The target was a NIPSNAP domain-containing protein from Roseobacteraceae.

Target sequence: MITCFLKYEIDPAKVADFEIYAKAWIHNINCMGGTHHGYWLPSEGPSDLAWCAFSFPSLADYETYRVEMETDPGCIAAYDHSERTKCIRRWDRHFTRPVLTGESPADLGLM

Starting minibinder sequence: HEKVTLEKLERLLKRFLKLLREKGPKVSMEAKHEVASGLRAYHQQNGSSEKFEKFRAEAVSVLRQVPVRRFIN

Predicted structure:
Amino acid sequence: MITCFLKYEIDPAKVADFEIYAKAWIHNINCMGGTHHGYWLPSEGPSDLAWCAFSFPSLADYETYRVEMETDPGCIAAYDHSERTKCIRRWDRHFTRPVLTGESPADLGLM
Amino acid sequence: HEKVTLEKLERLLKRFLKLLREKGPKVSMEAKHEVASGLRAYHQQNGSSEKFEKFRAEAVSVLRQVPVRRFIN
Repeated sequence: MITCFLKYEIDPAKVADFEIYAKAWIHNINCMGGTHHGYWLPSEGPSDLAWCAFSFPSLADYETYRVEMETDPGCIAAYDHSERTKCIRRWDRHFTRPVLTGESPADLGLM
Repeated sequence: HEKVTLEKLERLLKRFLKLLREKGPKVSMEAKHEVASGLRAYHQQNGSSEKFEKFRAEAVSVLRQVPVRRFIN
């Protein structure tokens, strides 16, 4: 399993436009073989930073999705929305190996 | 409701390559979508195998040669 983390720098005047973008991508990824973990929008702190994370079972599954998205009407609509509104200024994308379950220190052999 | 086979996927990829060669990237986009959606459908129906994963890796490499939009996600 791989998890992609995205850090977005957004226009603070266009958070509502970005929220529309976020909702569309949660749906799109969940329909195309991924698992979306959600978006985190500005609340307290910087007014222009947002985050999301989503997972795919493998990099191969992600690469297949990247090709399929190029002709998917829902992905195109979300892309066109971001291009029209200019709500996203820049972004950084990171692929990680997730650790999603915890264990006691005793079970981990630390005690 | 039709089952997707590796033979069908191979035929779809060959058709995409033929259209790309003869007519260019814009004309081949529907054929590209058929291969990509077929790969996902086959995987959902049948799971992974060594033969399928080798085919998928080759197919994805070929299909990514002509991106149209700079998708973030």

Every structure and binding outcome here is a prediction from a modeled interface, not a measurement.

## Trial 1: R70Q+I72V

The predicted affinity conferred by R70Q+I72V roughly equaled that of the starting design, which remained the current lead. The mutations removed a positive charge and shortened a hydrophobic side chain in the binder's C-terminal loop. Neither design could be placed reliably on the target, so contacts offered no explanation.

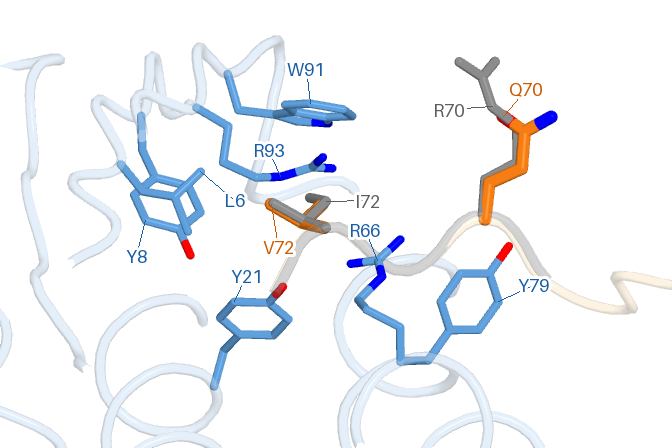
Binder mutations R70Q+I72V, with old side chains in gray, new ones in orange, and target residues including L6, R66 and W91 in blue. Each close-up shows one of several predicted models, with close polar atoms joined by dashes; the description keeps to bonds found in a majority of the models.

## Trial 2: R69K+I72V

With R69K+I72V included, the binder was predicted to track the current lead closely. Both loop mutations were conservative, keeping a positive charge at position 69 and a branched hydrophobic side chain at 72. The binding mode stayed uncertain, and neither was kept.

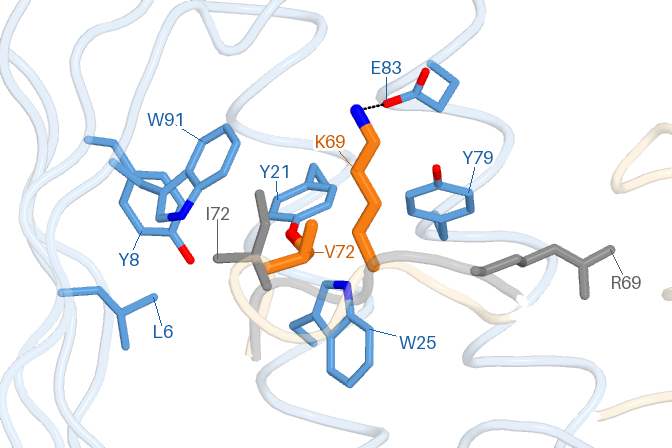
Binder mutations R69K+I72V, with target residues including W25, Y79, E83 and W91.

## Trial 3: S37H+N73W

Following S37H+N73W, the target was predicted to be bound worse than by the current lead. Small polar residues in binder helix 2 and at the C-terminus gave way to larger aromatic ones. The added bulk may have been unfavorable, but no dependable placement was available to support that reading.

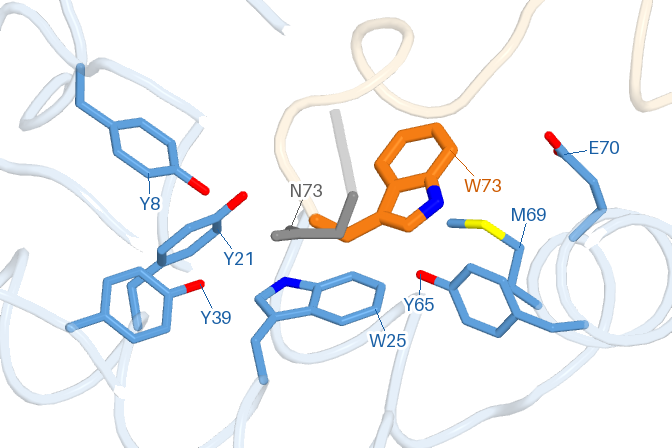
Binder mutation N73W, with target residues including Y8, Y21, W25 and Y39.

## Trial 4: A36D+H43N

According to the prediction, the A36D+H43N variant bound about as well as the current lead, which was retained. Binder helix 2 gained a negative charge and traded an imidazole for an amide, without settling into a defined position on the target.

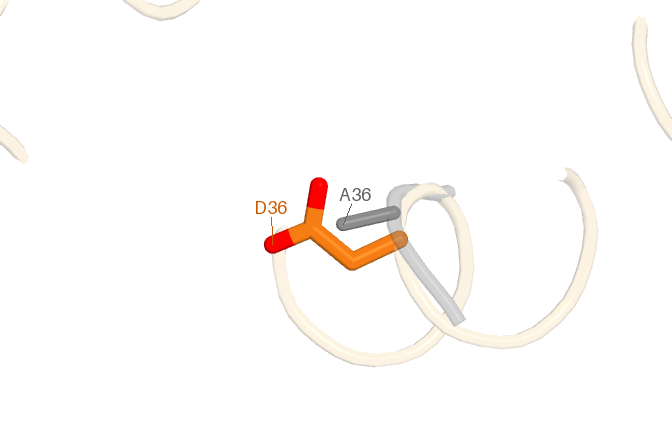
Binder mutation A36D, with the old binder laid onto the new pose and no target residue close enough to draw.

## Trial 5: A36L+I72L

The computed affinity conferred by A36L+I72L trailed that of the current lead. One leucine added hydrophobic bulk to binder helix 2, and the other moved a side-chain branch point in the terminal loop. Both complexes were too uncertain to trace the loss to a contact.

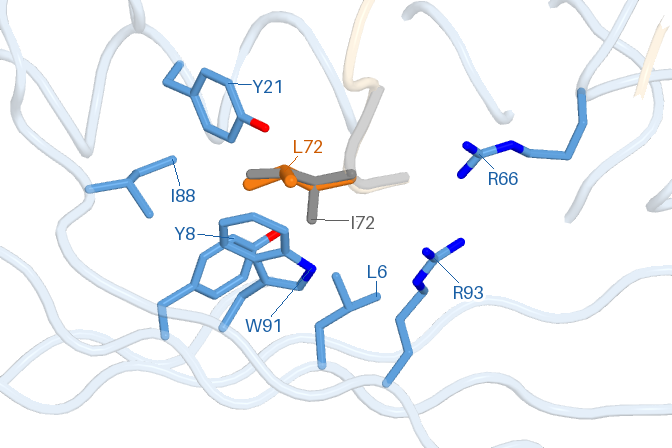
Binder mutation I72L, with target residues including L6, I88 and W91.

## Trial 6: A36M+V66L

A binder carrying A36M+V66L was expected to perform much like the current lead. Larger nonpolar side chains in helices 2 and 3 produced no well-defined interface, and the pair was set aside.

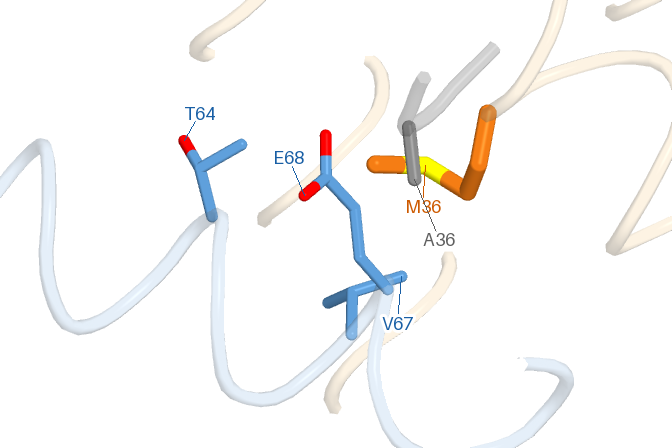
Binder mutation A36M, with target T64, V67 and E68.

## Trial 7: A36R+R40H

After A36R+R40H, the target was predicted to be bound about as well as by the current lead. The pair effectively moved an arginine one turn back along binder helix 2. The binder's orientation remained unresolved, and the starting sequence was kept.

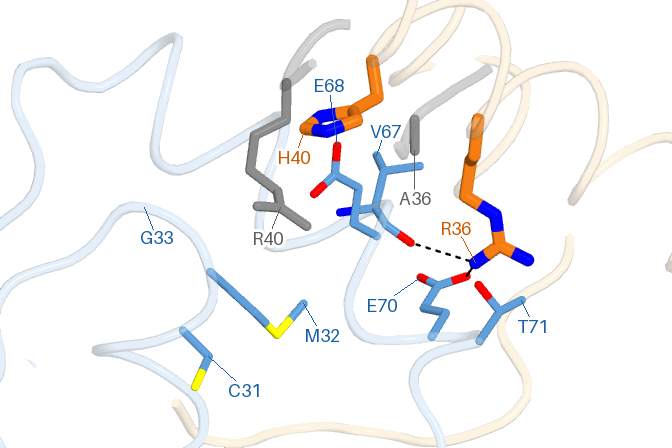
Binder mutations A36R+R40H, with target residues including M32, V67 and E68.

## Trial 8: R69K+I72L

In the prediction, the R69K+I72L variant bound much as the current lead did, and it was not adopted. The terminal loop kept its charge and hydrophobic character, and again no contacts could be assigned with confidence.

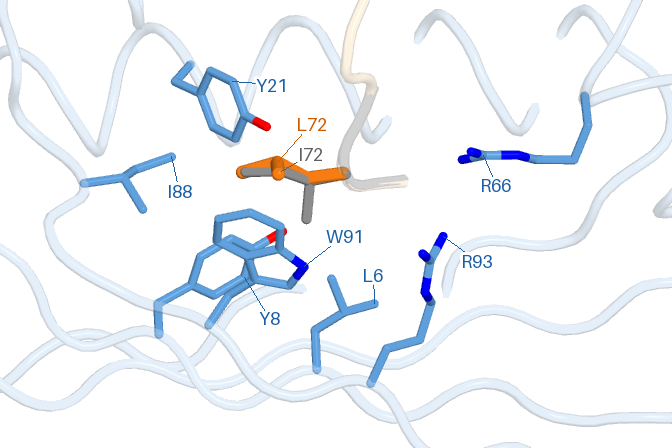
Binder mutation I72L, with target residues including L6, I88, W91 and R93.

## Trial 9: K32R+P67Q

The predicted affinity conferred by K32R+P67Q exceeded that of the current lead, and both mutations were carried forward. The binder now adopted a defined pose. Its R32, in helix 2, lay against target V67 and E70, while its Q67, at the start of the terminal loop, also rested against target E70.

Arginine offers a broader, flatter end group than lysine, and replacing proline frees the backbone. Either change could have helped the binder settle along this target helix, but their effects were not separated.

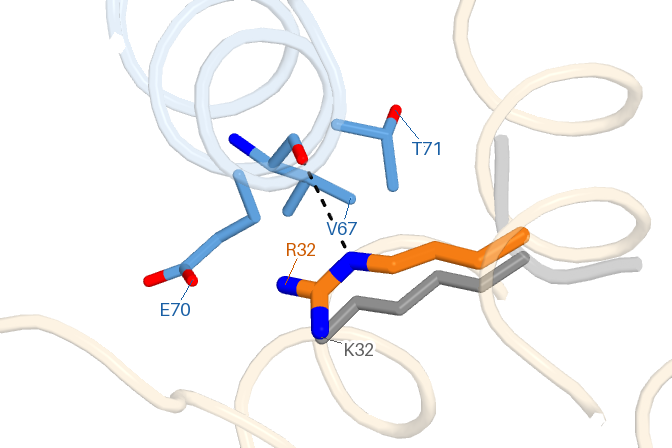
Binder mutation K32R, with target V67, E70 and T71.

## Trial 10: H43R+S61E

With H43R+S61E included, the binder was predicted to outbind the current lead by a wide margin, and it became the new lead. In helix 2, binder H43 had formed a hydrogen bond with target D61, whereas R43 formed a salt bridge with it. Binder position 61, in helix 3, had no persistent target contact as either serine or glutamate. Elsewhere, binder Q67 gained a hydrogen bond to the backbone of target R66, and the backbone of binder I72 lost one to that residue.

Arginine is longer than histidine and reliably charged at neutral pH, which suits an aspartate partner. The salt bridge was thus the likeliest source of the gain, although an indirect contribution from S61E could not be excluded.

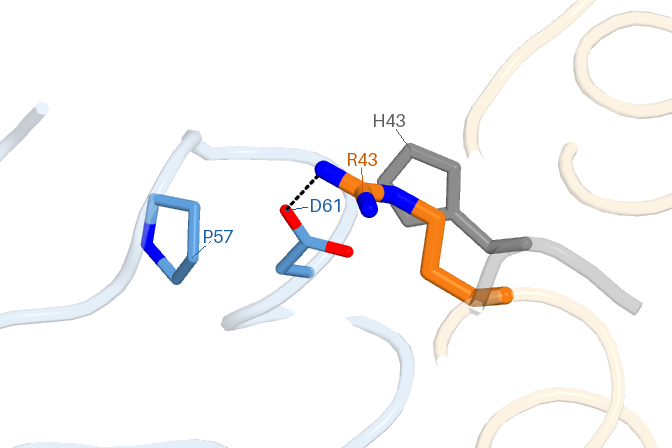
Binder mutation H43R, with target P57 and D61.

## Trial 11: R56H+R69A

Following R56H+R69A, the target was predicted to be bound far worse than by the current lead. Binder R56, in helix 3, had lain against target A60 and D61, forming a salt bridge with D61 and a hydrogen bond with T64. In the loop, binder R69 had made backbone-mediated hydrogen bonds with target E70 and leaned on target I76 and Y79.

The variant no longer had a dependable pose. Histidine probably lacked the reach and charge for the salt bridge, and alanine offered little surface for packing, so either mutation could have caused the loss.

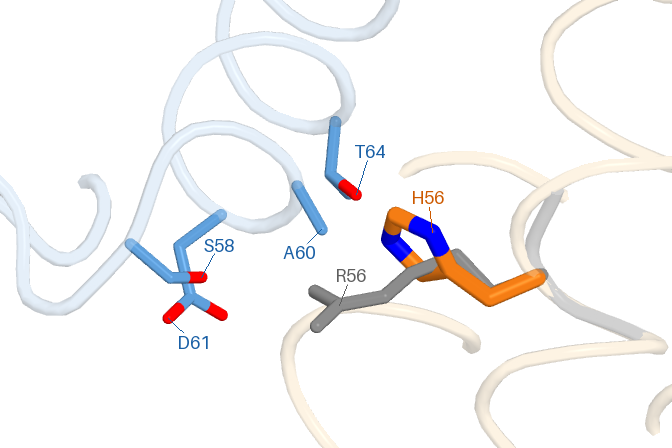
Binder mutation R56H, laid onto the earlier design's pose, with target S58, A60, D61 and T64.

## Trial 12: R40E+Q67N

According to the prediction, the R40E+Q67N variant bound far worse than the current lead. Binder R40, in helix 2, had contacted target M32 and formed a salt bridge with target E68. Binder Q67 had touched target E70 and hydrogen-bonded to the backbone of target R66.

The variant could not be positioned reliably. Glutamate at position 40 would have faced a like charge, making repulsion a plausible cause, while the shorter asparagine may have fallen short of the target backbone.

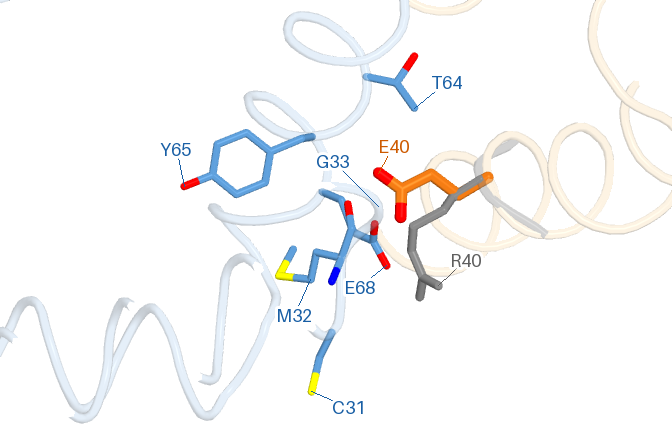
Binder mutation R40E, laid onto the earlier design's pose, with target residues including M32 and E68.

## Trial 13: R40V+V60N

The modeled affinity conferred by R40V+V60N fell far below that of the current lead, and the pose became uncertain. Valine at binder position 40 could not form the salt bridge with target E68. Binder V60, in helix 3, had sat against target E63 and V67, and asparagine put a polar amide at this partly hydrophobic site.

Both acidic and neutral replacements of binder R40 had now accompanied large losses. This suggested that the arginine itself mattered, although each variant carried a second mutation.

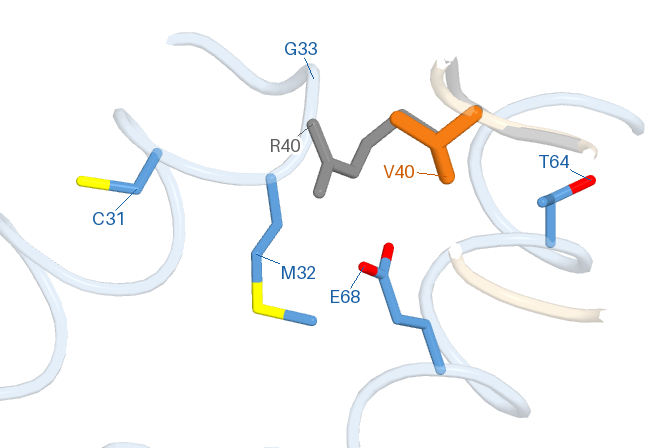
Binder mutation R40V, laid onto the earlier design's pose, with target residues including M32, T64 and E68.

## Trial 14: A36Y+Q67H

With A36Y+Q67H present, the binder was expected to underperform the current lead severely. Binder A36 had fitted against target V67 and E68, where a tyrosine ring probably had too little room. Histidine at binder position 67 may also have failed to reproduce glutamine's hydrogen bond to the backbone of target R66. No clear binding mode remained.

Larger residues at position 36 had been tolerated in some earlier variants, but those were compared with a lead that had no defined interface to disrupt.

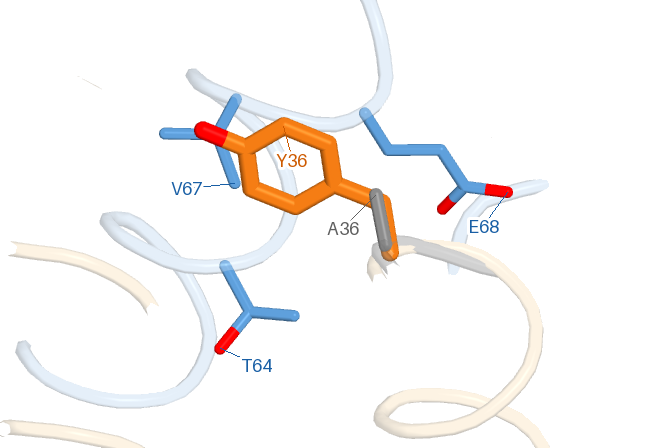
Binder mutation A36Y, laid onto the earlier design's pose, with target T64, V67 and E68.

## Trial 15: R43H+V60I

After R43H+V60I, the target was predicted to be bound much more weakly than by the current lead. The binder kept a defined pose, but its position 43 reverted from a salt bridge to a hydrogen bond with target D61. Binder I60 contacted target E63 and T64 instead of E63 and V67, and binder Q67 lost its hydrogen bond to the backbone of target R66.

The loss occurred with S61E still present, supporting the inference that binder R43 drove the gain in trial 10. Altered packing by the bulkier isoleucine may also have contributed.

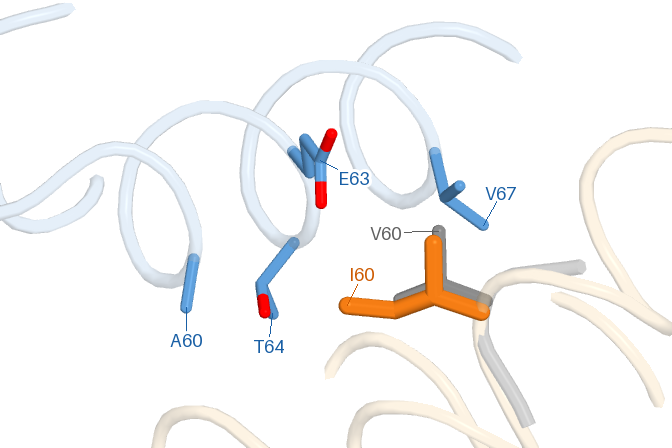
Binder mutation V60I, with target A60, E63, T64 and V67.

## Trial 16: H33E+R56W

As modeled, the H33E+R56W variant bound far worse than the current lead and could not be placed with confidence. Binder H33, in helix 2, had rested against target T71 and hydrogen-bonded to it. Glutamate brought a negative charge toward an already acidic stretch of the target, while tryptophan at binder position 56 could not preserve the salt bridge with target D61. As in trial 11, the result implicated binder R56 without isolating it.

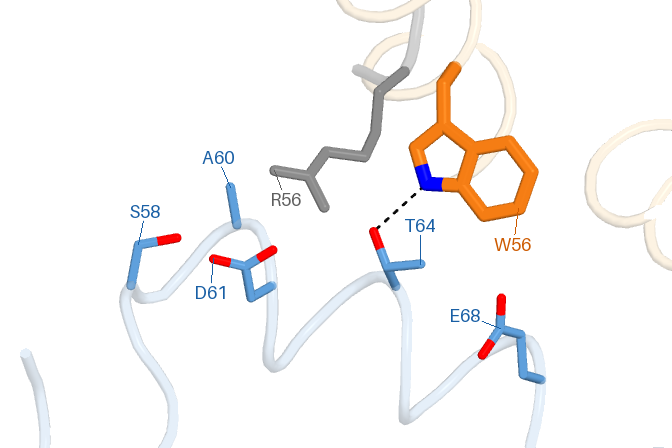
Binder mutation R56W, with target residues including A60, D61 and T64.

## Trial 17: R15K+V66F

The predicted affinity conferred by R15K+V66F far exceeded that of the current lead, and both mutations were kept. Binder position 15, in helix 1, made no lasting target contact before or after. At the end of helix 3, binder V66 had also lacked one, and F66 only grazed target E70. Elsewhere, binder R69 gained packing and a salt bridge with target E70. Binder Q67 lost its packing against that residue, and binder R32 lost a hydrogen bond to the backbone of target V67.

Direct contacts at the mutated sites did not explain so large a gain. Phenylalanine may have repositioned the adjoining loop in favor of binder R69, but neither mutation was tested alone.

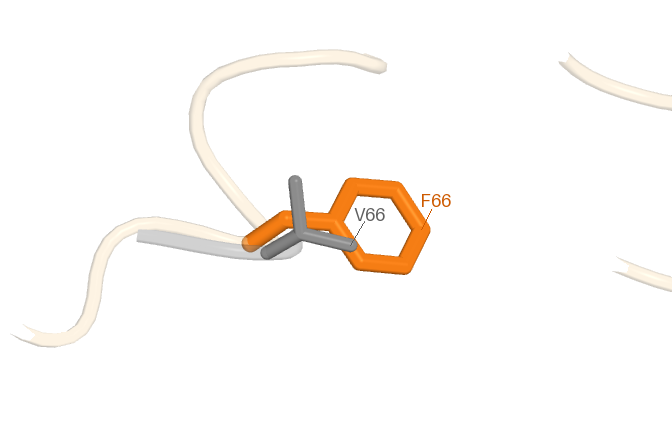
Binder mutation V66F, with no target residue close enough to draw.

## Final design and target preferences

The best design carried R15K+K32R+H43R+S61E+V66F+P67Q. It had a confidently modeled interface and was predicted to bind far better than the starting design.

Final sequence: HEKVTLEKLERLLKKFLKLLREKGPKVSMEARHEVASGLRAYRQQNGSSEKFEKFRAEAVEVLRQFQVRRFIN

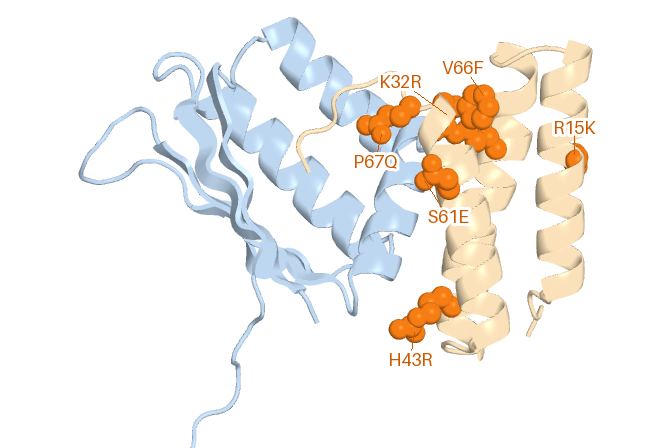
The whole final complex, with the target in pale blue, the binder in pale orange, and side chains that differ from the start as orange spheres.

The predictions favored arginines facing the target's acidic helix. Binder R43 and R56 paired with target D61, binder R64 with target E63, binder R40 with target E68, and binder R69 with target E70. Between these salt bridges, compact or aliphatic side chains suited the surface: binder A36, L39, V60 and L63 covered the patch around target T64 and V67. Binder R32 and the hydrogen-bonding H33 met target T71 at the helix's end.

The terminal loop supplied the rest of the interface, aided by backbone hydrogen bonds. The aromatic binder F71 nestled among target residues including W25, M69, I76 and Y79, and the aliphatic binder I72 met target L6, I88 and W91. The small amide of binder N73 hydrogen-bonded to target Y8, Y21 and Y39.

Although all mutations came in pairs, the predictions argued against replacing binder R40, R43, R56 or R69 in the established interface, or adding acidic residues opposite the target helix. They also favored keeping binder position 36 small, valine at 60, glutamine at 67, and a small polar side chain at 73.